# Side-chain replacements in a minibinder against a C2H2-type domain-containing protein

The target is a C2H2-type domain-containing protein from Mucoromycota.

Target sequence: MSSPLSTSDSQSPPSNLPPRVNSKVLACKWDGCSETFIILKDLVSHLHDDHVGRKKANYTCEWASCPRKGATQTSRFALITHLRSHTGEKPYDCKVPEHKNRFPN

Starting binder sequence: QPEISSDTFKVKLPNGEEIEIEINTMRTDTTVIVYIEIDFPNGGIIELIFTAKGIIRVEISYGDGRTIEFETDDPAEVFSIIYKIILKQ

Predicted starting complex, target first:
Amino acid sequence: MSSPLSTSDSQSPPSNLPPRVNSKVLACKWDGCSETFIILKDLVSHLHDDHVGRKKANYTCEWASCPRKGATQTSRFALITHLRSHTGEKPYDCKVPEHKNRFPN
Amino acid sequence: QPEISSDTFKVKLPNGEEIEIEINTMRTDTTVIVYIEIDFPNGGIIELIFTAKGIIRVEISYGDGRTIEFETDDPAEVFSIIYKIILKQ
Repeated sequence: MSSPLSTSDSQSPPSNLPPRVNSKVLACKWDGCSETFIILKDLVSHLHDDHVGRKKANYTCEWASCPRKGATQTSRFALITHLRSHTGEKPYDCKVPEHKNRFPN
Repeated sequence: QPEISSDTFKVKLPNGEEIEIEINTMRTDTTVIVYIEIDFPNGGIIELIFTAKGIIRVEISYGDGRTIEFETDDPAEVFSIIYKIILKQ
């Protein structure tokens, strides 16, 4: 009987979730934070809203393993720009649509 | 590693309210970016990014939580929108 059948695929049962995104989980490595994300934009928004903030006297990076951790950045924008070295975000690729319909609504 | 210079100052509007303006210039090996943030007392925020290619990214956060963003290569369009927002203060 030569049924070869390594039909023994130990396959996971299908879930009702969308096909797995075999993507890496993006962890926020800010001190004291345990949030994780699948989409880089969500991690970046989380960093800006929940860690960087606005109208502070000082802006410091508290990302684990950052060589400049705890050092005062010159501005909110400077901290945001610095954090791109940790997240890999590249927000300045310009893709202006034809100069019509540039506004949503 | 980008070099960033920053200046912040306050401007009094005709209605007596004061806005805060932060101007940042970022210089890298390949580009220069100017970032301007305008903070209104009601929590409204305007963010402008001027790129070396002449594209201006605009993000407006209204004090009521709404947010609008767009890009343009026309500075007059940007100033017109900012002016309208200032008049609503």

All structures and binding outcomes described here are computed predictions, not experimental measurements.

## Isoleucine 45 to tryptophan and arginine 57 to phenylalanine

This mutant is predicted to associate with the target more readily than the starting design. Trp45 rests against target Arg54, as the isoleucine did, while Phe57 trades a hydrogen bond to the backbone of target Pro91 for contact with target Tyr92.

The binder shifts, and its Pro2 leaves target Thr81. Binder Tyr35 gains a hydrogen bond to target Arg76, and binder Asp39 and Glu69 form salt bridges with target Arg54 and Lys41, respectively. Removing a positive charge may suit this basic surface, although neither replacement is isolated. Both enter the running best.

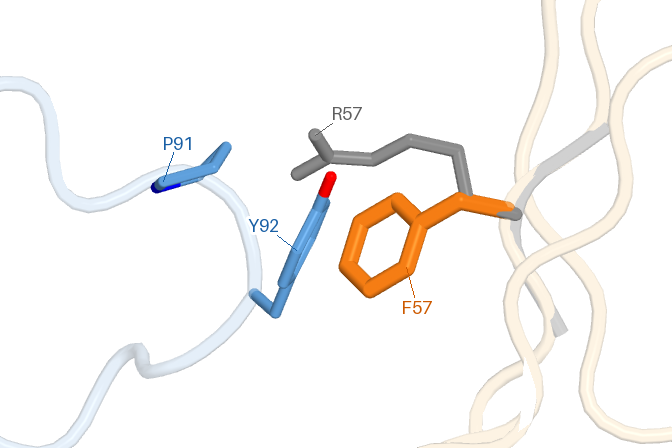
Arginine 57 to phenylalanine near target Pro91 and Tyr92, with the old binder laid onto the new pose, the old side chain gray, the new one orange and target residues blue. The close-ups each come from a single predicted structure, whose polar contacts are dashed; only those that persist from model to model count as bonds in the text.

## Isoleucine 4 to leucine and isoleucine 33 to lysine

Predicted binding by this mutant falls far behind that of the running best, and no reliable complex emerges. Binder Ile4 ordinarily lies against target Phe77, Ala78 and Thr81, and binder Ile33 against target Tyr92. Leucine's different branching or lysine's charge could disturb these largely nonpolar contacts.

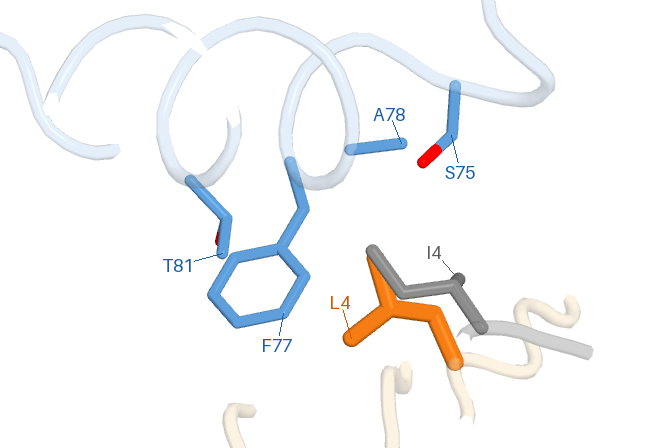
Isoleucine 4 to leucine beside target Phe77, Ala78 and Thr81.

## Asparagine 24 to lysine and aspartate 39 to alanine

These replacements are expected to lower affinity sharply, leaving the binder's placement uncertain. Alanine cannot reproduce Asp39's salt bridge with target Arg54, and lysine adds positive charge where Asn24 met target Ser75 and Phe77. Both changes plausibly worsen the electrostatic match.

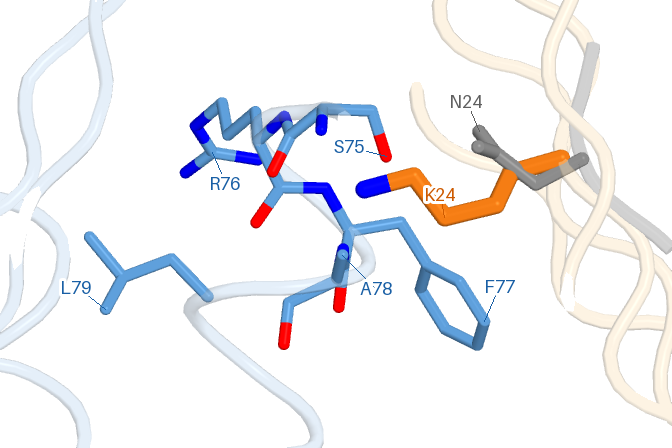
Asparagine 24 to lysine near target Ser75 and Phe77, with the mutant laid onto the earlier pose.

## Isoleucine 4 to glutamine and glutamate 20 to aspartate

It would seem that this pair leaves predicted affinity lower, with no dependable binding arrangement. Binder Glu20 only grazes target Lys55 in the running best, so the likelier cause is a polar amide replacing Ile4 against target Phe77, Ala78 and Thr81.

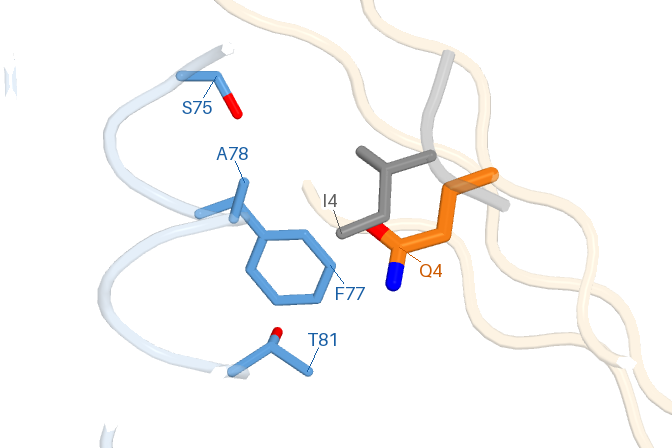
Isoleucine 4 to glutamine beside target Phe77, Ala78 and Thr81.

## Isoleucine 33 to alanine and glutamate 37 to isoleucine

This mutant is predicted to associate far less readily than the running best and cannot be placed with confidence. Isoleucine removes the carboxylate through which Glu37 pairs with target Arg54 and Arg76, while alanine offers less surface to target Tyr92. Either loss could be responsible.

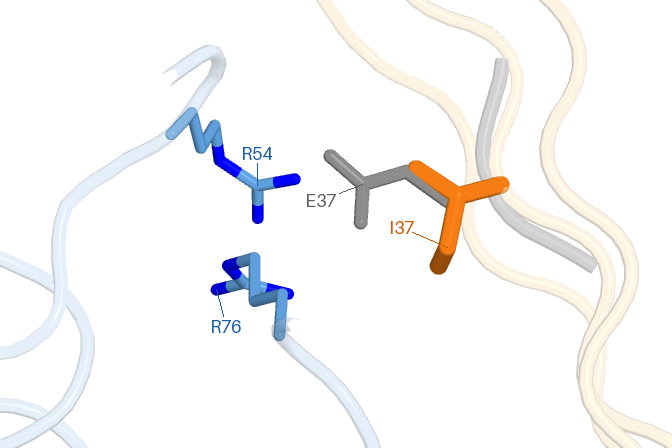
Glutamate 37 to isoleucine near target Arg54 and Arg76, with the mutant laid onto the earlier pose.

## Tyrosine 35 to arginine

Modelled binding by the Arg35 mutant trails that of the running best, and its orientation is unresolved. The binder's tyrosine hydrogen-bonds to target Arg76 and rests against target Phe77. Arginine lacks the ring and would probably be repelled by Arg76.

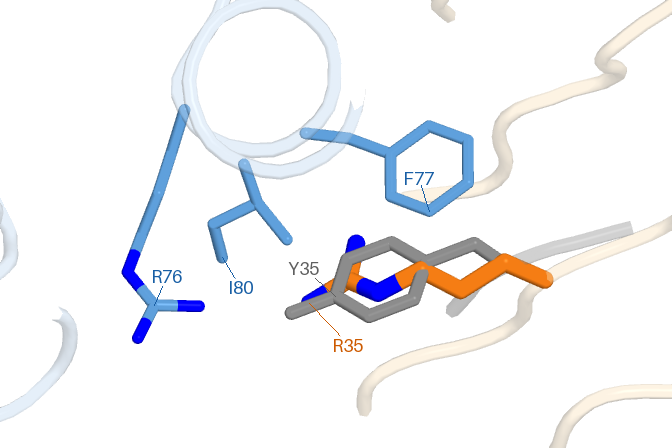
Tyrosine 35 to arginine near target Arg76, Phe77 and Ile80.

## Methionine 26 to aspartate and aspartate 39 to glutamate

These replacements are expected to reduce affinity, and yield no trustworthy complex. Aspartate puts a charge where Met26 contacts the nonpolar ring of target Phe77. Glu39 keeps its charge, but its extra length may fit target Arg54 and Lys55 less well.

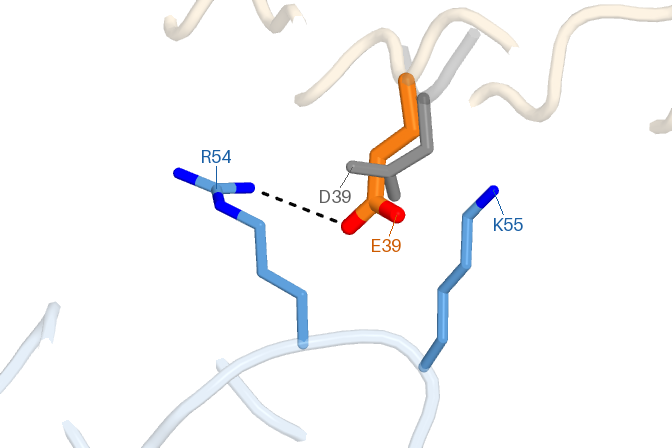
Aspartate 39 to glutamate beside target Arg54 and Lys55.

## Methionine 26 to isoleucine and aspartate 39 to histidine

This pair appears to leave predicted affinity much lower, again without a credible docking arrangement. Histidine gives up the negative charge that binder Asp39 presents to target Arg54. Branched isoleucine may also fit target Phe77 less well than flexible methionine.

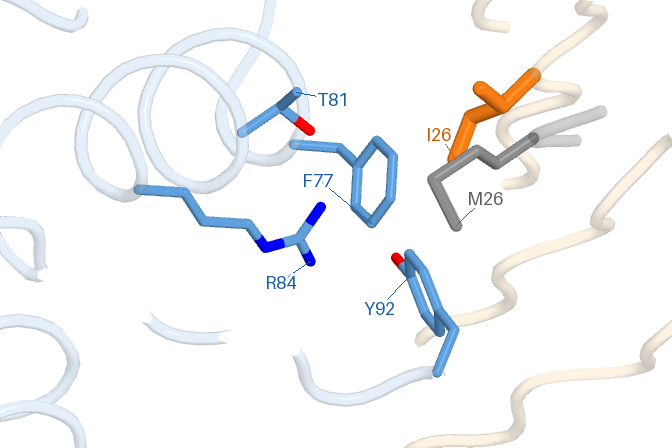
Methionine 26 to isoleucine near target Phe77 and Thr81.

## Threonine 8 to arginine and glutamate 47 to aspartate

This mutant is predicted to associate more readily than the running best. Binder Arg8 brushes target Lys55, whereas threonine had no steady partner. Asp47 keeps the glutamate's salt bridge with target Arg54 but loses that with Arg76. These contacts do not explain the gain, which may involve an accompanying shift of the binder. Both replacements are carried forward.

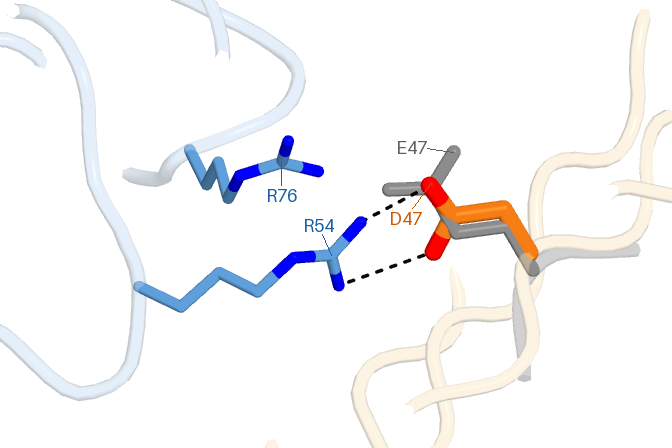
Glutamate 47 to aspartate near target Arg54 and Arg76.

## Isoleucine 33 to valine and glutamate 69 to aspartate

Computed binding by this mutant falls short of that of the running best. The binder repositions, with Val33 still against target Tyr92, but Asp69 loses the salt bridge to target Lys41. The shorter acid may simply lack the reach, though valine could also contribute.

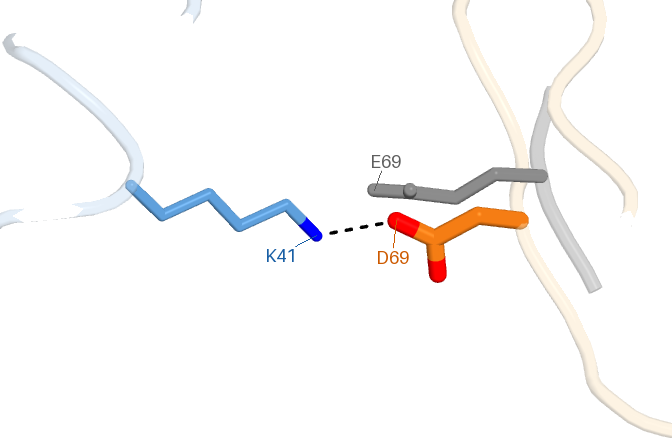
Glutamate 69 to aspartate near target Lys41.

## Tyrosine 35 to arginine in the Arg8/Asp47 background

Here the replacement is expected to lower affinity greatly. Binder Arg35 still contacts target Phe77, but gives up the hydrogen bond to target Arg76 and sits close to the like charges of Arg54, Arg76 and Arg84. The binder moves, and its Glu22 loses a hydrogen bond to the Phe77 backbone. Repulsion would account for the result in both backgrounds.

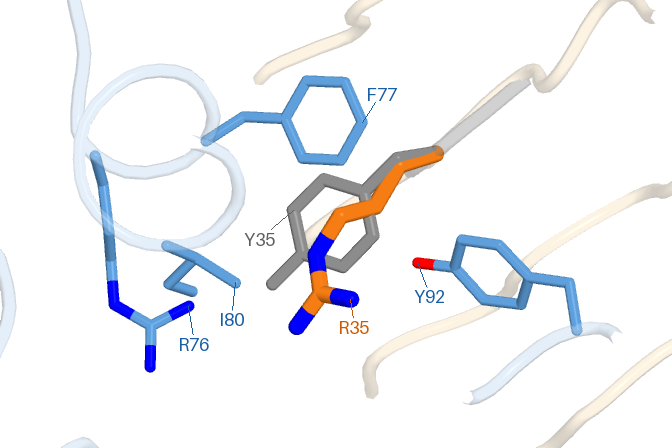
Tyrosine 35 to arginine near target Arg76 and Phe77, with the old binder laid onto the new pose.

## Methionine 26 to leucine

It would seem that leucine leaves predicted affinity lower. Leu26 maintains contact with target Phe77, yet the binder shifts and its Glu22 no longer hydrogen-bonds to that residue's backbone. Together with the aspartate and isoleucine mutants, this suggests that methionine's unbranched shape matters as well as its hydrophobicity.

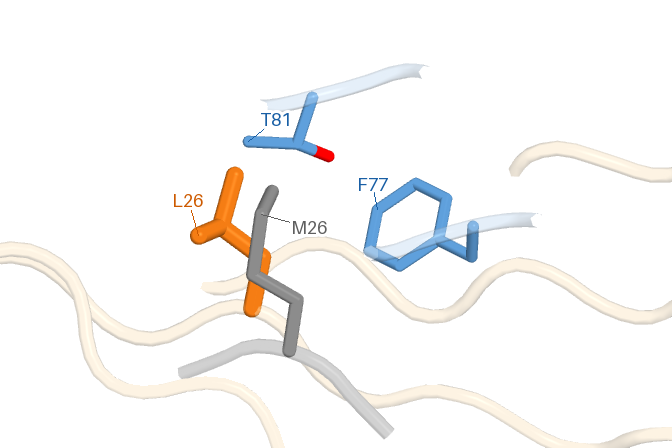
Methionine 26 to leucine near target Phe77 and Thr81.

## Isoleucine 49 to serine

The Ser49 mutant is predicted to associate far more readily than the running best. Serine preserves the isoleucine's contact with target Tyr92 and adds a hydrogen bond to it, while binder Glu20 settles against target Lys55. Tyrosine has a polar hydroxyl as well as a ring, and a small polar neighbor probably satisfies it without crowding. This mutant becomes the running best.

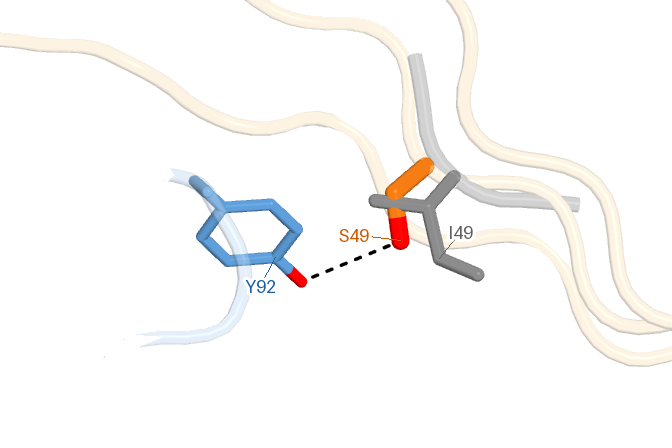
Isoleucine 49 to serine beside target Tyr92.

## Glutamate 37 to phenylalanine and phenylalanine 57 to tyrosine

Modelled binding by this mutant lags far behind that of the running best, with no well-defined complex. Phe37 cannot form the glutamate's salt bridges with target Arg54 and Arg76, a likely cause given the earlier Ile37 mutant. The hydroxyl that Tyr57 adds near target Tyr92 cannot be judged separately.

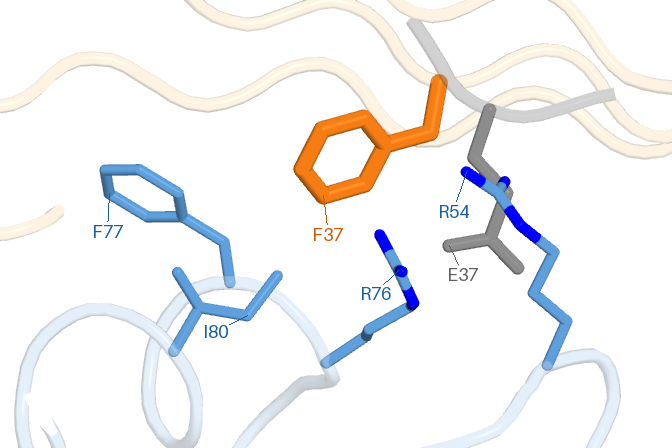
Glutamate 37 to phenylalanine near target Arg54 and Arg76.

## Arginine 8 to serine and isoleucine 33 to threonine

These replacements are expected to weaken affinity substantially. Ser8 has no steady target contact, and Thr33 only skims target Tyr92. As the binder shifts, its Asn24 hydrogen-bonds to target Ser75, but its Glu20 leaves target Lys55. Reduced nonpolar contact with Tyr92 is a plausible cause, though Arg8 may matter too.

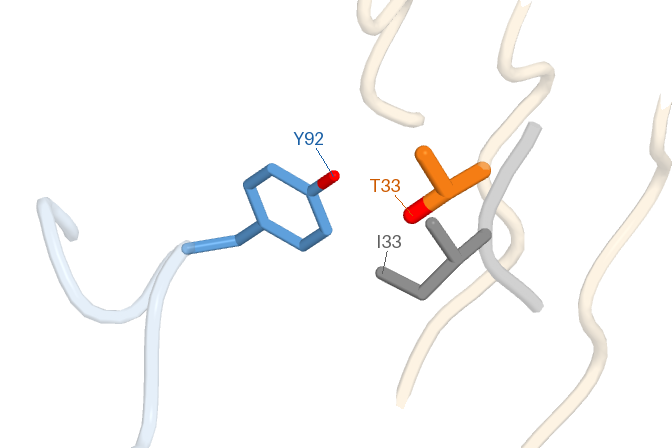
Isoleucine 33 to threonine beside target Tyr92.

## Serine 49 to asparagine and glutamate 69 to glutamine

This pair appears to leave predicted affinity lower. Asn49 retains both the contact and the hydrogen bond with target Tyr92, whereas neutral Gln69 exchanges the salt bridge with target Lys41 for a glancing touch. That lost bridge is the more evident explanation.

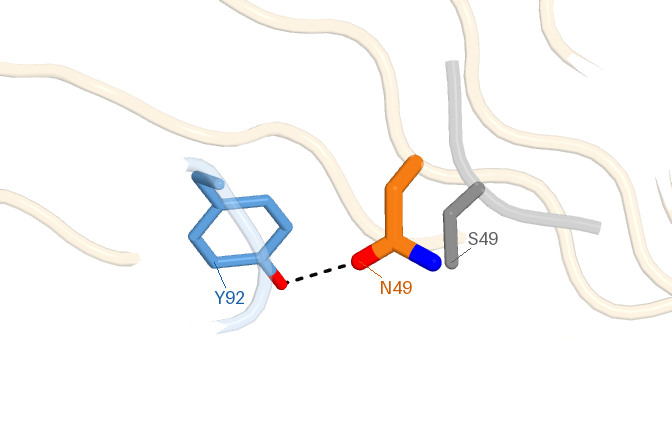
Serine 49 to asparagine beside target Tyr92.

## The final design and the target's preferences

The best design overall carries Arg8, Trp45, Asp47, Ser49 and Phe57. It is predicted to bind far better than the starting design, with a confidently modelled interface.

Final binder sequence: QPEISSDRFKVKLPNGEEIEIEINTMRTDTTVIVYIEIDFPNGGWIDLSFTAKGIIFVEISYGDGRTIEFETDDPAEVFSIIYKIILKQ

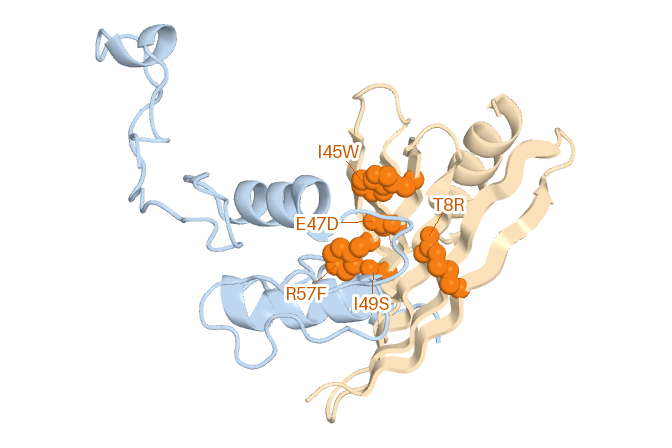
The final complex, with the target pale blue, the binder pale orange and side chains that differ from the start as orange spheres.

The predictions favor acidic side chains facing the target's basic residues: binder Glu37 at Arg54 and Arg76, Asp39 and Asp47 at Arg54, and the longer reach of Glu69 at Lys41. Binder Trp45 also lies against Arg54.

Around target Phe77, they favor the nonpolar surfaces of binder Ile4, Met26 and Tyr35, supported by Asn24 and a hydrogen bond from Glu22 to the target backbone. At target Tyr92, they favor hydrophobic Ile33 and Phe57 alongside a small hydrogen-bonding residue at binder position 49, where serine gives the clearest single gain.

They disfavor arginine at binder position 35 and even the conservative leucine at 26. Removing the acids at 37, 39 or 69, shortening Glu69, and replacing Ile4 or Ile33 also appear best avoided, although that evidence comes only from paired replacements.